Interviewer: The target is a GIY-YIG catalytic domain-containing protein from the Bacteroidota/Chlorobiota group.

Target sequence: MKTKKELKEEYKQMKIPMGVFQIKNIVNNKVLIDNSIDMESKWNRHKMELKFGNHWNGSFQKDWNEYGEENFVFEVLSELKKKEVDNINYNKELKTLQQMVTKELNTESIYK

Starting minibinder: MPEGERMNRAERRLFRYAVRFIYSYLRERGGRLARVTRRMARRAARIFHRLFNREGVLLREAFETAIARLARRLQ

In silico complex, binder last:
Amino acid sequence: MKTKKELKEEYKQMKIPMGVFQIKNIVNNKVLIDNSIDMESKWNRHKMELKFGNHWNGSFQKDWNEYGEENFVFEVLSELKKKEVDNINYNKELKTLQQMVTKELNTESIYK
Amino acid sequence: MPEGERMNRAERRLFRYAVRFIYSYLRERGGRLARVTRRMARRAARIFHRLFNREGVLLREAFETAIARLARRLQ
Repeated sequence: MKTKKELKEEYKQMKIPMGVFQIKNIVNNKVLIDNSIDMESKWNRHKMELKFGNHWNGSFQKDWNEYGEENFVFEVLSELKKKEVDNINYNKELKTLQQMVTKELNTESIYK
Repeated sequence: MPEGERMNRAERRLFRYAVRFIYSYLRERGGRLARVTRRMARRAARIFHRLFNREGVLLREAFETAIARLARRLQ
């Protein structure tokens, strides 16, 4: 029987924190696309910026204020596994991944 | 599907993005490259998947290699 510690380690290994995600307004179906080495932390940062009125994306901030947090859904679009090789600059990898993921999206559906 | 190893859910999602991206990338460049079909793009995406997900090649390099091989066949 596996210990609680062993189960937690297996769960962490299965969960991939890095990748490309969207924050979707379920009222109008518009999305904000972003990437991060830690997507959960980045979503929390977005929420803090929106809560304080600080978000750089004006139209996203406006809709957040109008529709409220409950109408915005976080969704992972593509995960990027960390390689065992150290010293990789994942910023370039994530930017490339985001370009791939957004290639076919309707530009009118993206918060600009 | 790649032979010998089944894709997990995350790999299948990335594979689908890769097919669409390779197809669109080559068509946008025009000329003989615009002859690319979705079947050809899917074959190139399988090469990308093997390089990136199985052999540890970085994402950009895996893409560049897969695209270059397909582009050579079209020209």

All structures and binding effects here are computed predictions, not laboratory measurements.

The first variant changes the binder's Gly56 to Glu and Phe63 to Ile. What happens?

Designer: Gly56, in a loop, grazes target Lys83, while Phe63 on helix 3 rests against target Met100. The pair is predicted to be very harmful, leaving no reliable binding position. The loop may need glycine's flexibility, or beta-branched isoleucine may fit the helix poorly. The starting design remains the baseline.

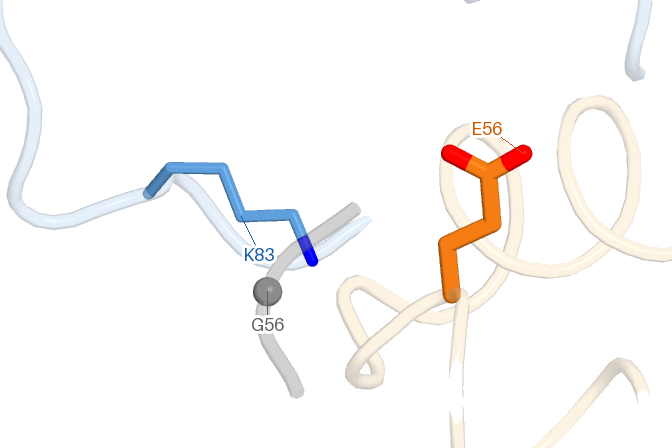
Gly56 to Glu near target Lys83, overlaid on the baseline pose, with the old side chain gray, the new one orange and target residues blue. In every panel, a dashed line is a polar contact in that particular model; the text follows the consensus of the predictions, so the two can differ.

Interviewer: What about Ser24 to Val with Arg60 to Asp?

Designer: Ser24 on helix 1 touches target Lys103. Arg60 on helix 3 lies near target Lys92, touches Thr96 and hydrogen-bonds through its backbone to Glu93. These edits are predicted to do great harm, and the new contacts are uncertain. Aspartate might complement the target's Lys92, but could be repelled by neighboring Glu93.

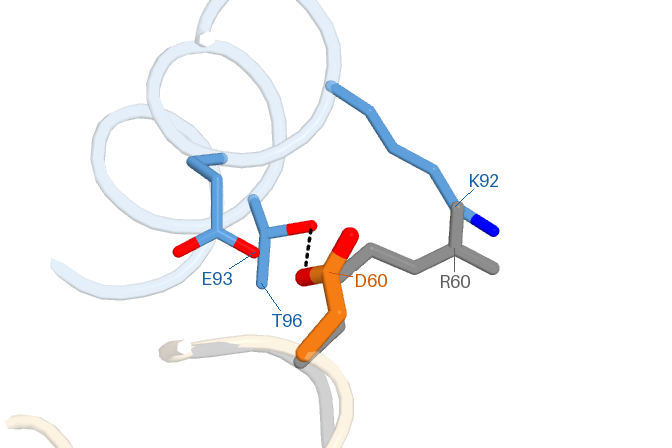
Arg60 to Asp, with target Lys92, Glu93 and Thr96.

Interviewer: And Ala18 to Ser, Phe21 to Asp and Phe63 to Tyr?

Designer: All three original residues meet target Met100, Ala18 only lightly, and Phe21 on helix 1 also reaches target Lys103. The prediction is strongly harmful, with no dependable complex. Adding polar groups around a methionine probably spoils a hydrophobic patch.

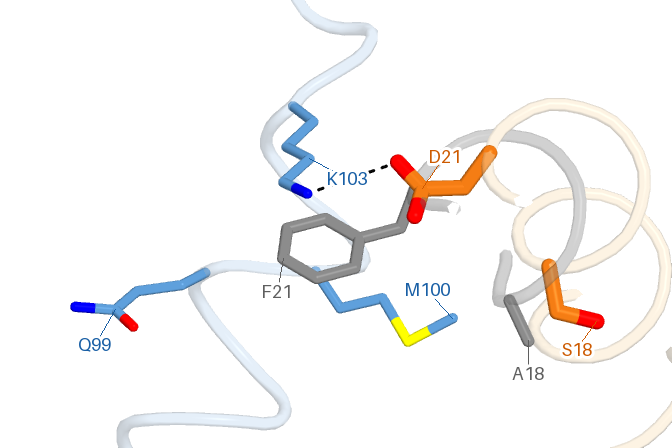
Phe21 to Asp and Ala18 to Ser, with target Gln99, Met100 and Lys103.

Interviewer: How do Glu28 to Asn, Phe52 to Leu and Leu58 to Ser fare?

Designer: Glu28 on helix 1 forms a salt bridge with target Lys103, and Phe52 on helix 2 leans on target Leu80. Leu58, in the loop, contacts target Lys83, Ile88 and Glu93. Together the edits are predicted to be very harmful, and the binder cannot be placed reliably. Losing the charge pair or the aromatic ring could contribute.

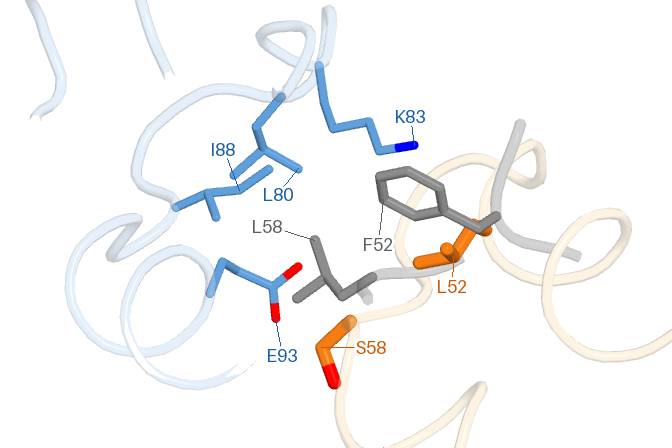
Phe52 to Leu and Leu58 to Ser, overlaid on the baseline pose, with target Leu80, Lys83, Ile88 and Glu93.

Interviewer: What of Tyr17 to Trp, Leu59 to Tyr and Arg60 to Leu?

Designer: Tyr17 on helix 1 hydrogen-bonds to the target's Leu77 backbone and contacts Leu77, Ser78 and Val101. Leu59 and Arg60 bond through their backbones to target Glu93 and touch Thr96, with Leu59 also reaching target Leu97. Severe harm is predicted, and no clear arrangement emerges. Larger rings at 17 and 59 may crowd the interface.

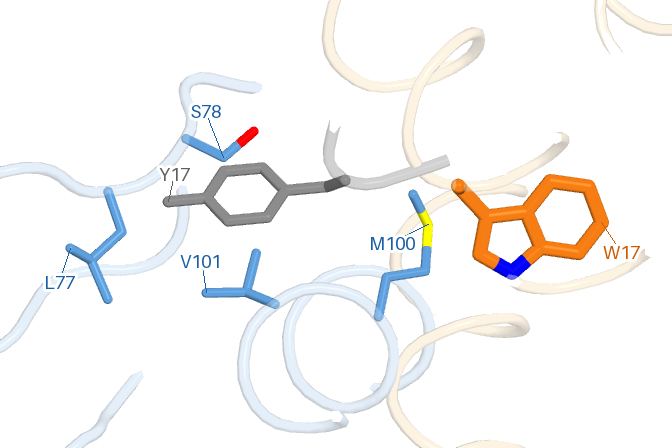
Tyr17 to Trp, overlaid on the baseline pose, with target Leu77, Ser78, Met100 and Val101.

Interviewer: Suppose the edits are Arg20 to Tyr, Phe21 to Glu and Phe63 to Tyr?

Designer: Arg20 on helix 1 lies against target Glu104, and the phenylalanines contact target Met100. This set is predicted to be highly harmful, yielding no trustworthy interface. As with aspartate, an acid at 21 may be costly to bury, though both variants also share Tyr63.

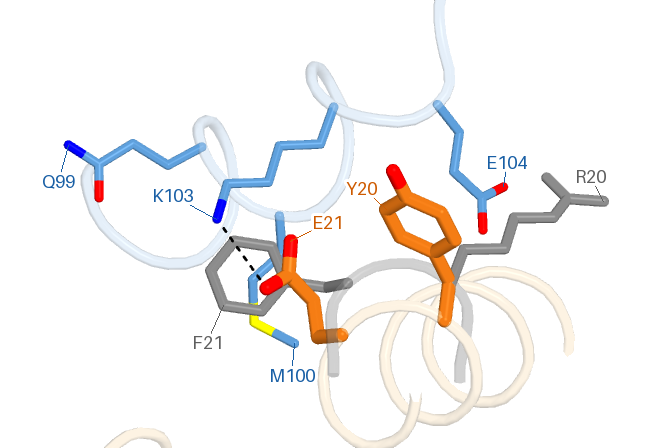
Phe21 to Glu and Arg20 to Tyr, with target Gln99, Met100, Lys103 and Glu104.

Interviewer: What comes of Leu14 to Glu with Arg60 to Thr?

Designer: Leu14 on helix 1 brushes target Ser78, Leu97 and Met100, and Arg60 holds its positive charge near target Lys92. The pair is predicted to be harmful, though less so than the earlier variants. Thr60 touches target Lys92, keeps the backbone bond to Glu93 and adds a side-chain bond to it. Phe63 gains contact with target Thr96.

However, Glu14 only grazes target Met100. Arg13 loses its bond to the target's Val76 backbone and its packing against Leu77, and Tyr17 loses target Ser78. A charge in greasy surroundings may shift helix 1 enough to outweigh the gains.

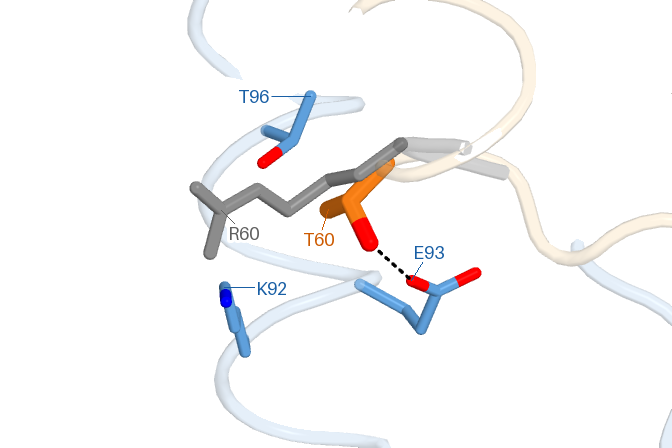
Arg60 to Thr, with target Lys92, Glu93 and Thr96.

Interviewer: And Leu14 to Phe, Phe21 to Tyr and Leu58 to Ile?

Designer: Leu14 and Phe21 border target Met100, while Leu58 meets target Lys83, Ile88 and Glu93. Though chemically conservative, the combination is predicted to be very harmful, with no settled binding position. Extra bulk, a buried hydroxyl or altered branching could each be responsible.

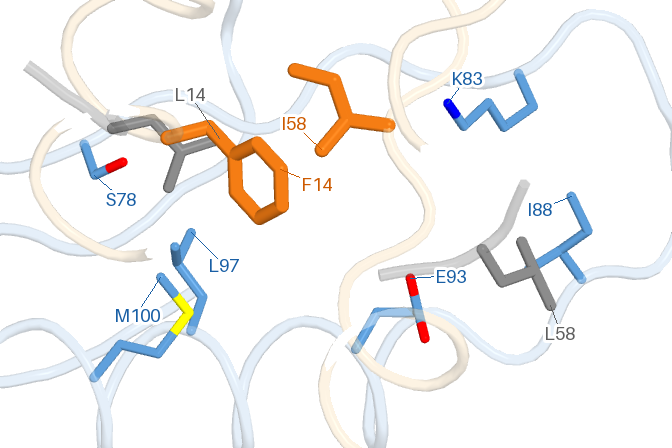
Leu58 to Ile and Leu14 to Phe, overlaid on the baseline pose, with target Ser78, Lys83, Ile88, Glu93, Leu97 and Met100.

Interviewer: How about Tyr17 to Gln with Leu58 to Ala?

Designer: Tyr17 bonds to the target strand at Leu77, and Leu58 touches the target loop at Lys83 and Ile88. Predictions rate this as strongly harmful. Both side chains shrink, but without a credible complex the contacts cannot say whether that is the cause.

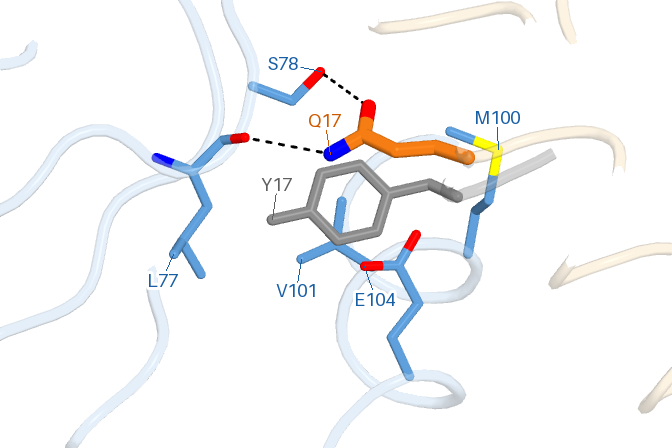
Tyr17 to Gln, with target Leu77, Ser78, Met100, Val101 and Glu104.

Interviewer: What follows from Tyr17 to Phe, Leu58 to Pro and Leu74 to Arg?

Designer: The first two have those same contacts, while Leu74 on helix 3 has no lasting contact with the target. The edits are predicted to be very harmful, and the placement is unresolved. Phenylalanine lacks the hydroxyl for bonding to target Leu77, and proline may distort the binder's loop.

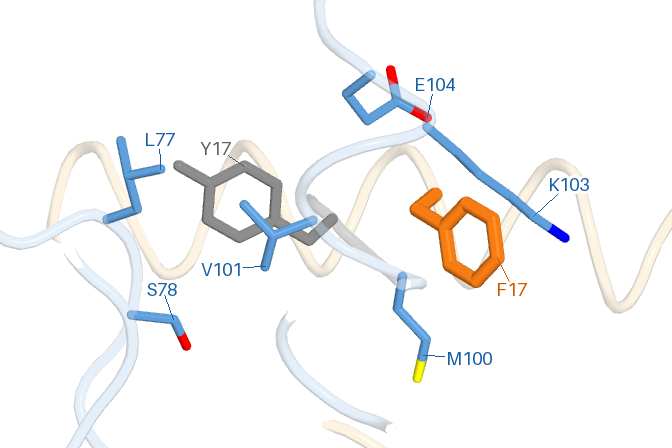
Tyr17 to Phe, with target Leu77, Ser78, Met100, Val101, Lys103 and Glu104.

Interviewer: And Tyr17 to Glu with Phe52 to Glu?

Designer: Tyr17 covers target Leu77 and Val101, and Phe52 covers target Leu80. Great harm is predicted, with no convincing complex. Carboxylates are probably poor partners for those nonpolar side chains.

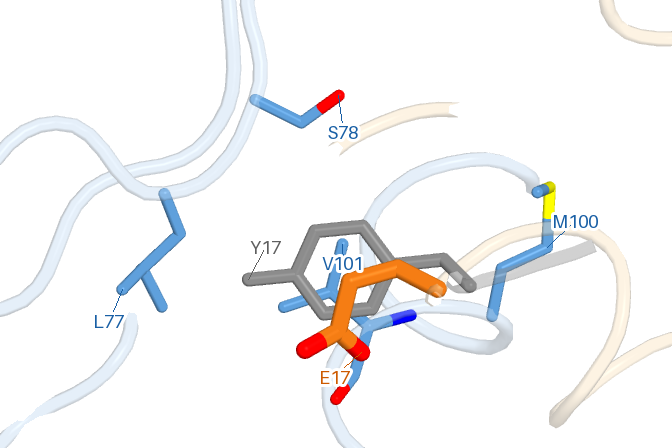
Tyr17 to Glu, overlaid on the baseline pose, with target Leu77, Ser78, Met100 and Val101.

Interviewer: What do Asn8 to Ile and Ser24 to Asn do?

Designer: Asn8 sits in a loop without a consistent target partner, and Ser24 touches target Lys103. This pair is predicted to be very harmful and leaves the interface undefined. Valine and asparagine are both larger than serine, so space at 24 may be tight, although neither edit appears alone.

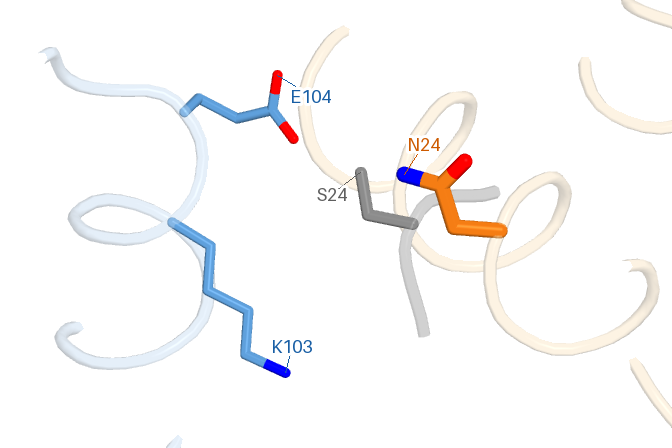
Ser24 to Asn, with target Lys103 and Glu104.

Interviewer: How about Tyr17 to Ser, Phe52 to Tyr and Leu58 to Gly?

Designer: In the baseline, still the starting design, Tyr17 bonds to target Leu77, Phe52 meets target Leu80, and Leu58 touches target Lys83, Ile88 and Glu93. The combination is predicted to be very helpful, and all three edits enter the baseline.

Tyr52 lies against target Leu80, Lys81 and Lys83, hydrogen-bonds to the Lys81 backbone and uses its own backbone to bond with Lys83. Ser17 keeps target Val101 but loses the Leu77 bond, and Gly58 only skims its former partners. Elsewhere, binder Glu11 gains a salt bridge and Asn53 a hydrogen bond with target Lys81, and binder Phe48 reaches target Met100. Arg60 sheds its charge conflict with target Lys92, while Arg13 loses its bond to target Val76.

Tyrosine's hydroxyl and the room left by glycine may let the target loop settle against helix 2, but no single edit can take the credit.

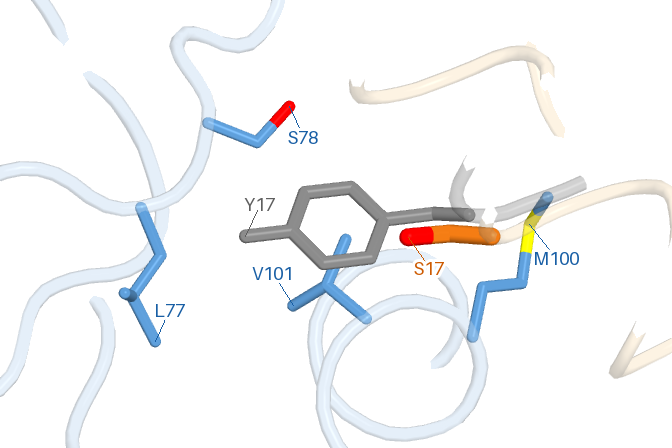
Tyr17 to Ser, with target Leu77, Ser78, Met100 and Val101.

Interviewer: From that baseline, what of Phe21 to Trp, Val57 to Ala and Arg60 to Lys?

Designer: Phe21 now contacts target Gln99, Met100 and Lys103. Val57 in the loop grazes target Lys83, and Arg60 lies along target Lys92, Glu93 and Thr96. The prediction is severely harmful, with no reliable placement. Tryptophan may be too large for the site, though the other edits could matter too.

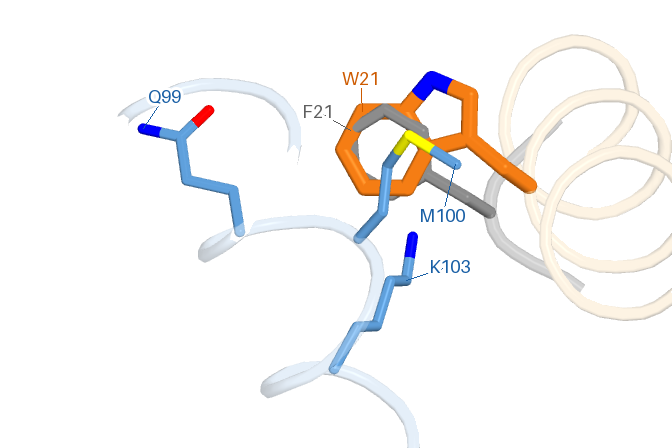
Phe21 to Trp, with target Gln99, Met100 and Lys103.

Interviewer: And Phe21 to Ile, Tyr52 to Glu and Arg60 to Leu?

Designer: Phe21 and Arg60 have those same partners, and Tyr52 engages target Leu80, Lys81 and Lys83. These edits are predicted to be very harmful, so the baseline stands. No new contacts can be trusted, but removing the rings probably sacrifices packing against both the target's helix and its loop.

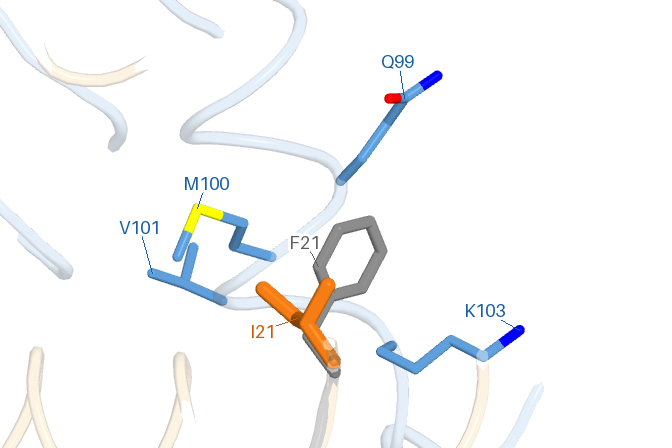
Phe21 to Ile, overlaid on the baseline pose, with target Gln99, Met100, Val101 and Lys103.

Interviewer: What happens with Ser17 to Tyr and Phe63 to Leu?

Designer: Ser17 touches target Val101, and Phe63 has no persistent target contact in this baseline. The pair is predicted to be helpful, and both edits are kept. Tyr17 regains the bond to the target's Leu77 backbone and contacts Ser78, Val101 and Glu104. Leu63 meets target Met100, and Arg13 recovers its bond to target Val76.

Tyrosine probably spans a gap to the strand that serine cannot, suggesting that the earlier gain comes despite Ser17. Leucine may also fit the methionine better, and the two effects cannot be separated.

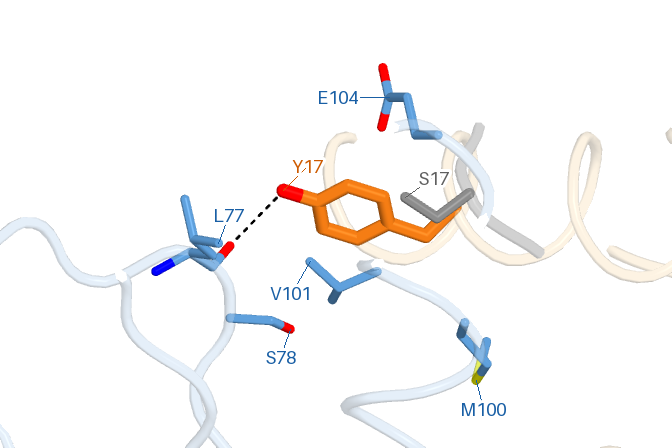
Ser17 to Tyr, with target Leu77, Ser78, Met100, Val101 and Glu104.

Interviewer: Which design ranks best overall?

Designer: This last variant, which is predicted to be far better than the start. Its net edits are Phe52 to Tyr, Leu58 to Gly and Phe63 to Leu.

Final sequence: MPEGERMNRAERRLFRYAVRFIYSYLRERGGRLARVTRRMARRAARIFHRLYNREGVGLREALETAIARLARRLQ

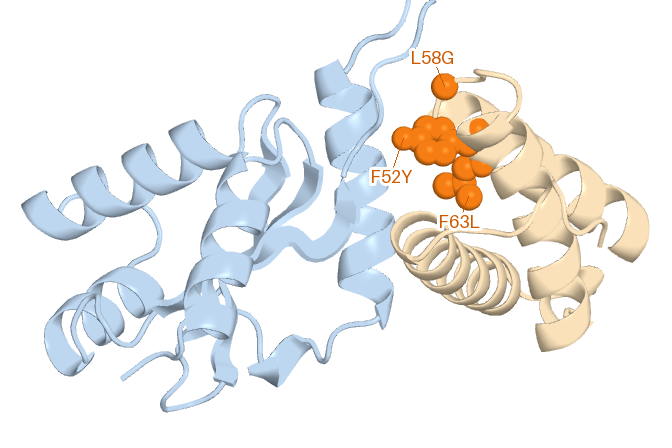
The final complex, with the target pale blue, the binder pale orange and side chains that differ from the start as orange spheres.

Interviewer: What does this target want from a binder?

Designer: The predictions favor hydrophobic side chains around target Met100, supplied by binder Phe21, Phe48, Leu59 and Leu63. They also favor tyrosines that combine packing with a bond to the target's backbone: Tyr17 to Leu77, and Tyr52 to Lys81, with glycine at binder position 58.

Polar contacts complete the modelled interface. Binder Arg13 bonds to the target strand at Val76 and Leu77, and the backbones of binder Leu59 and Arg60 hold target Glu93. Binder Glu11, Arg20 and Glu28 pair with target Lys81, Glu104 and Lys103, respectively.

The predictions argue against acids at binder positions 14, 17, 21, 52 and 60, replacing Phe21 or Arg60, and adding bulk at 24 or 59. Because every variant combines edits, these cautions are inferences from combinations rather than verdicts on single residues.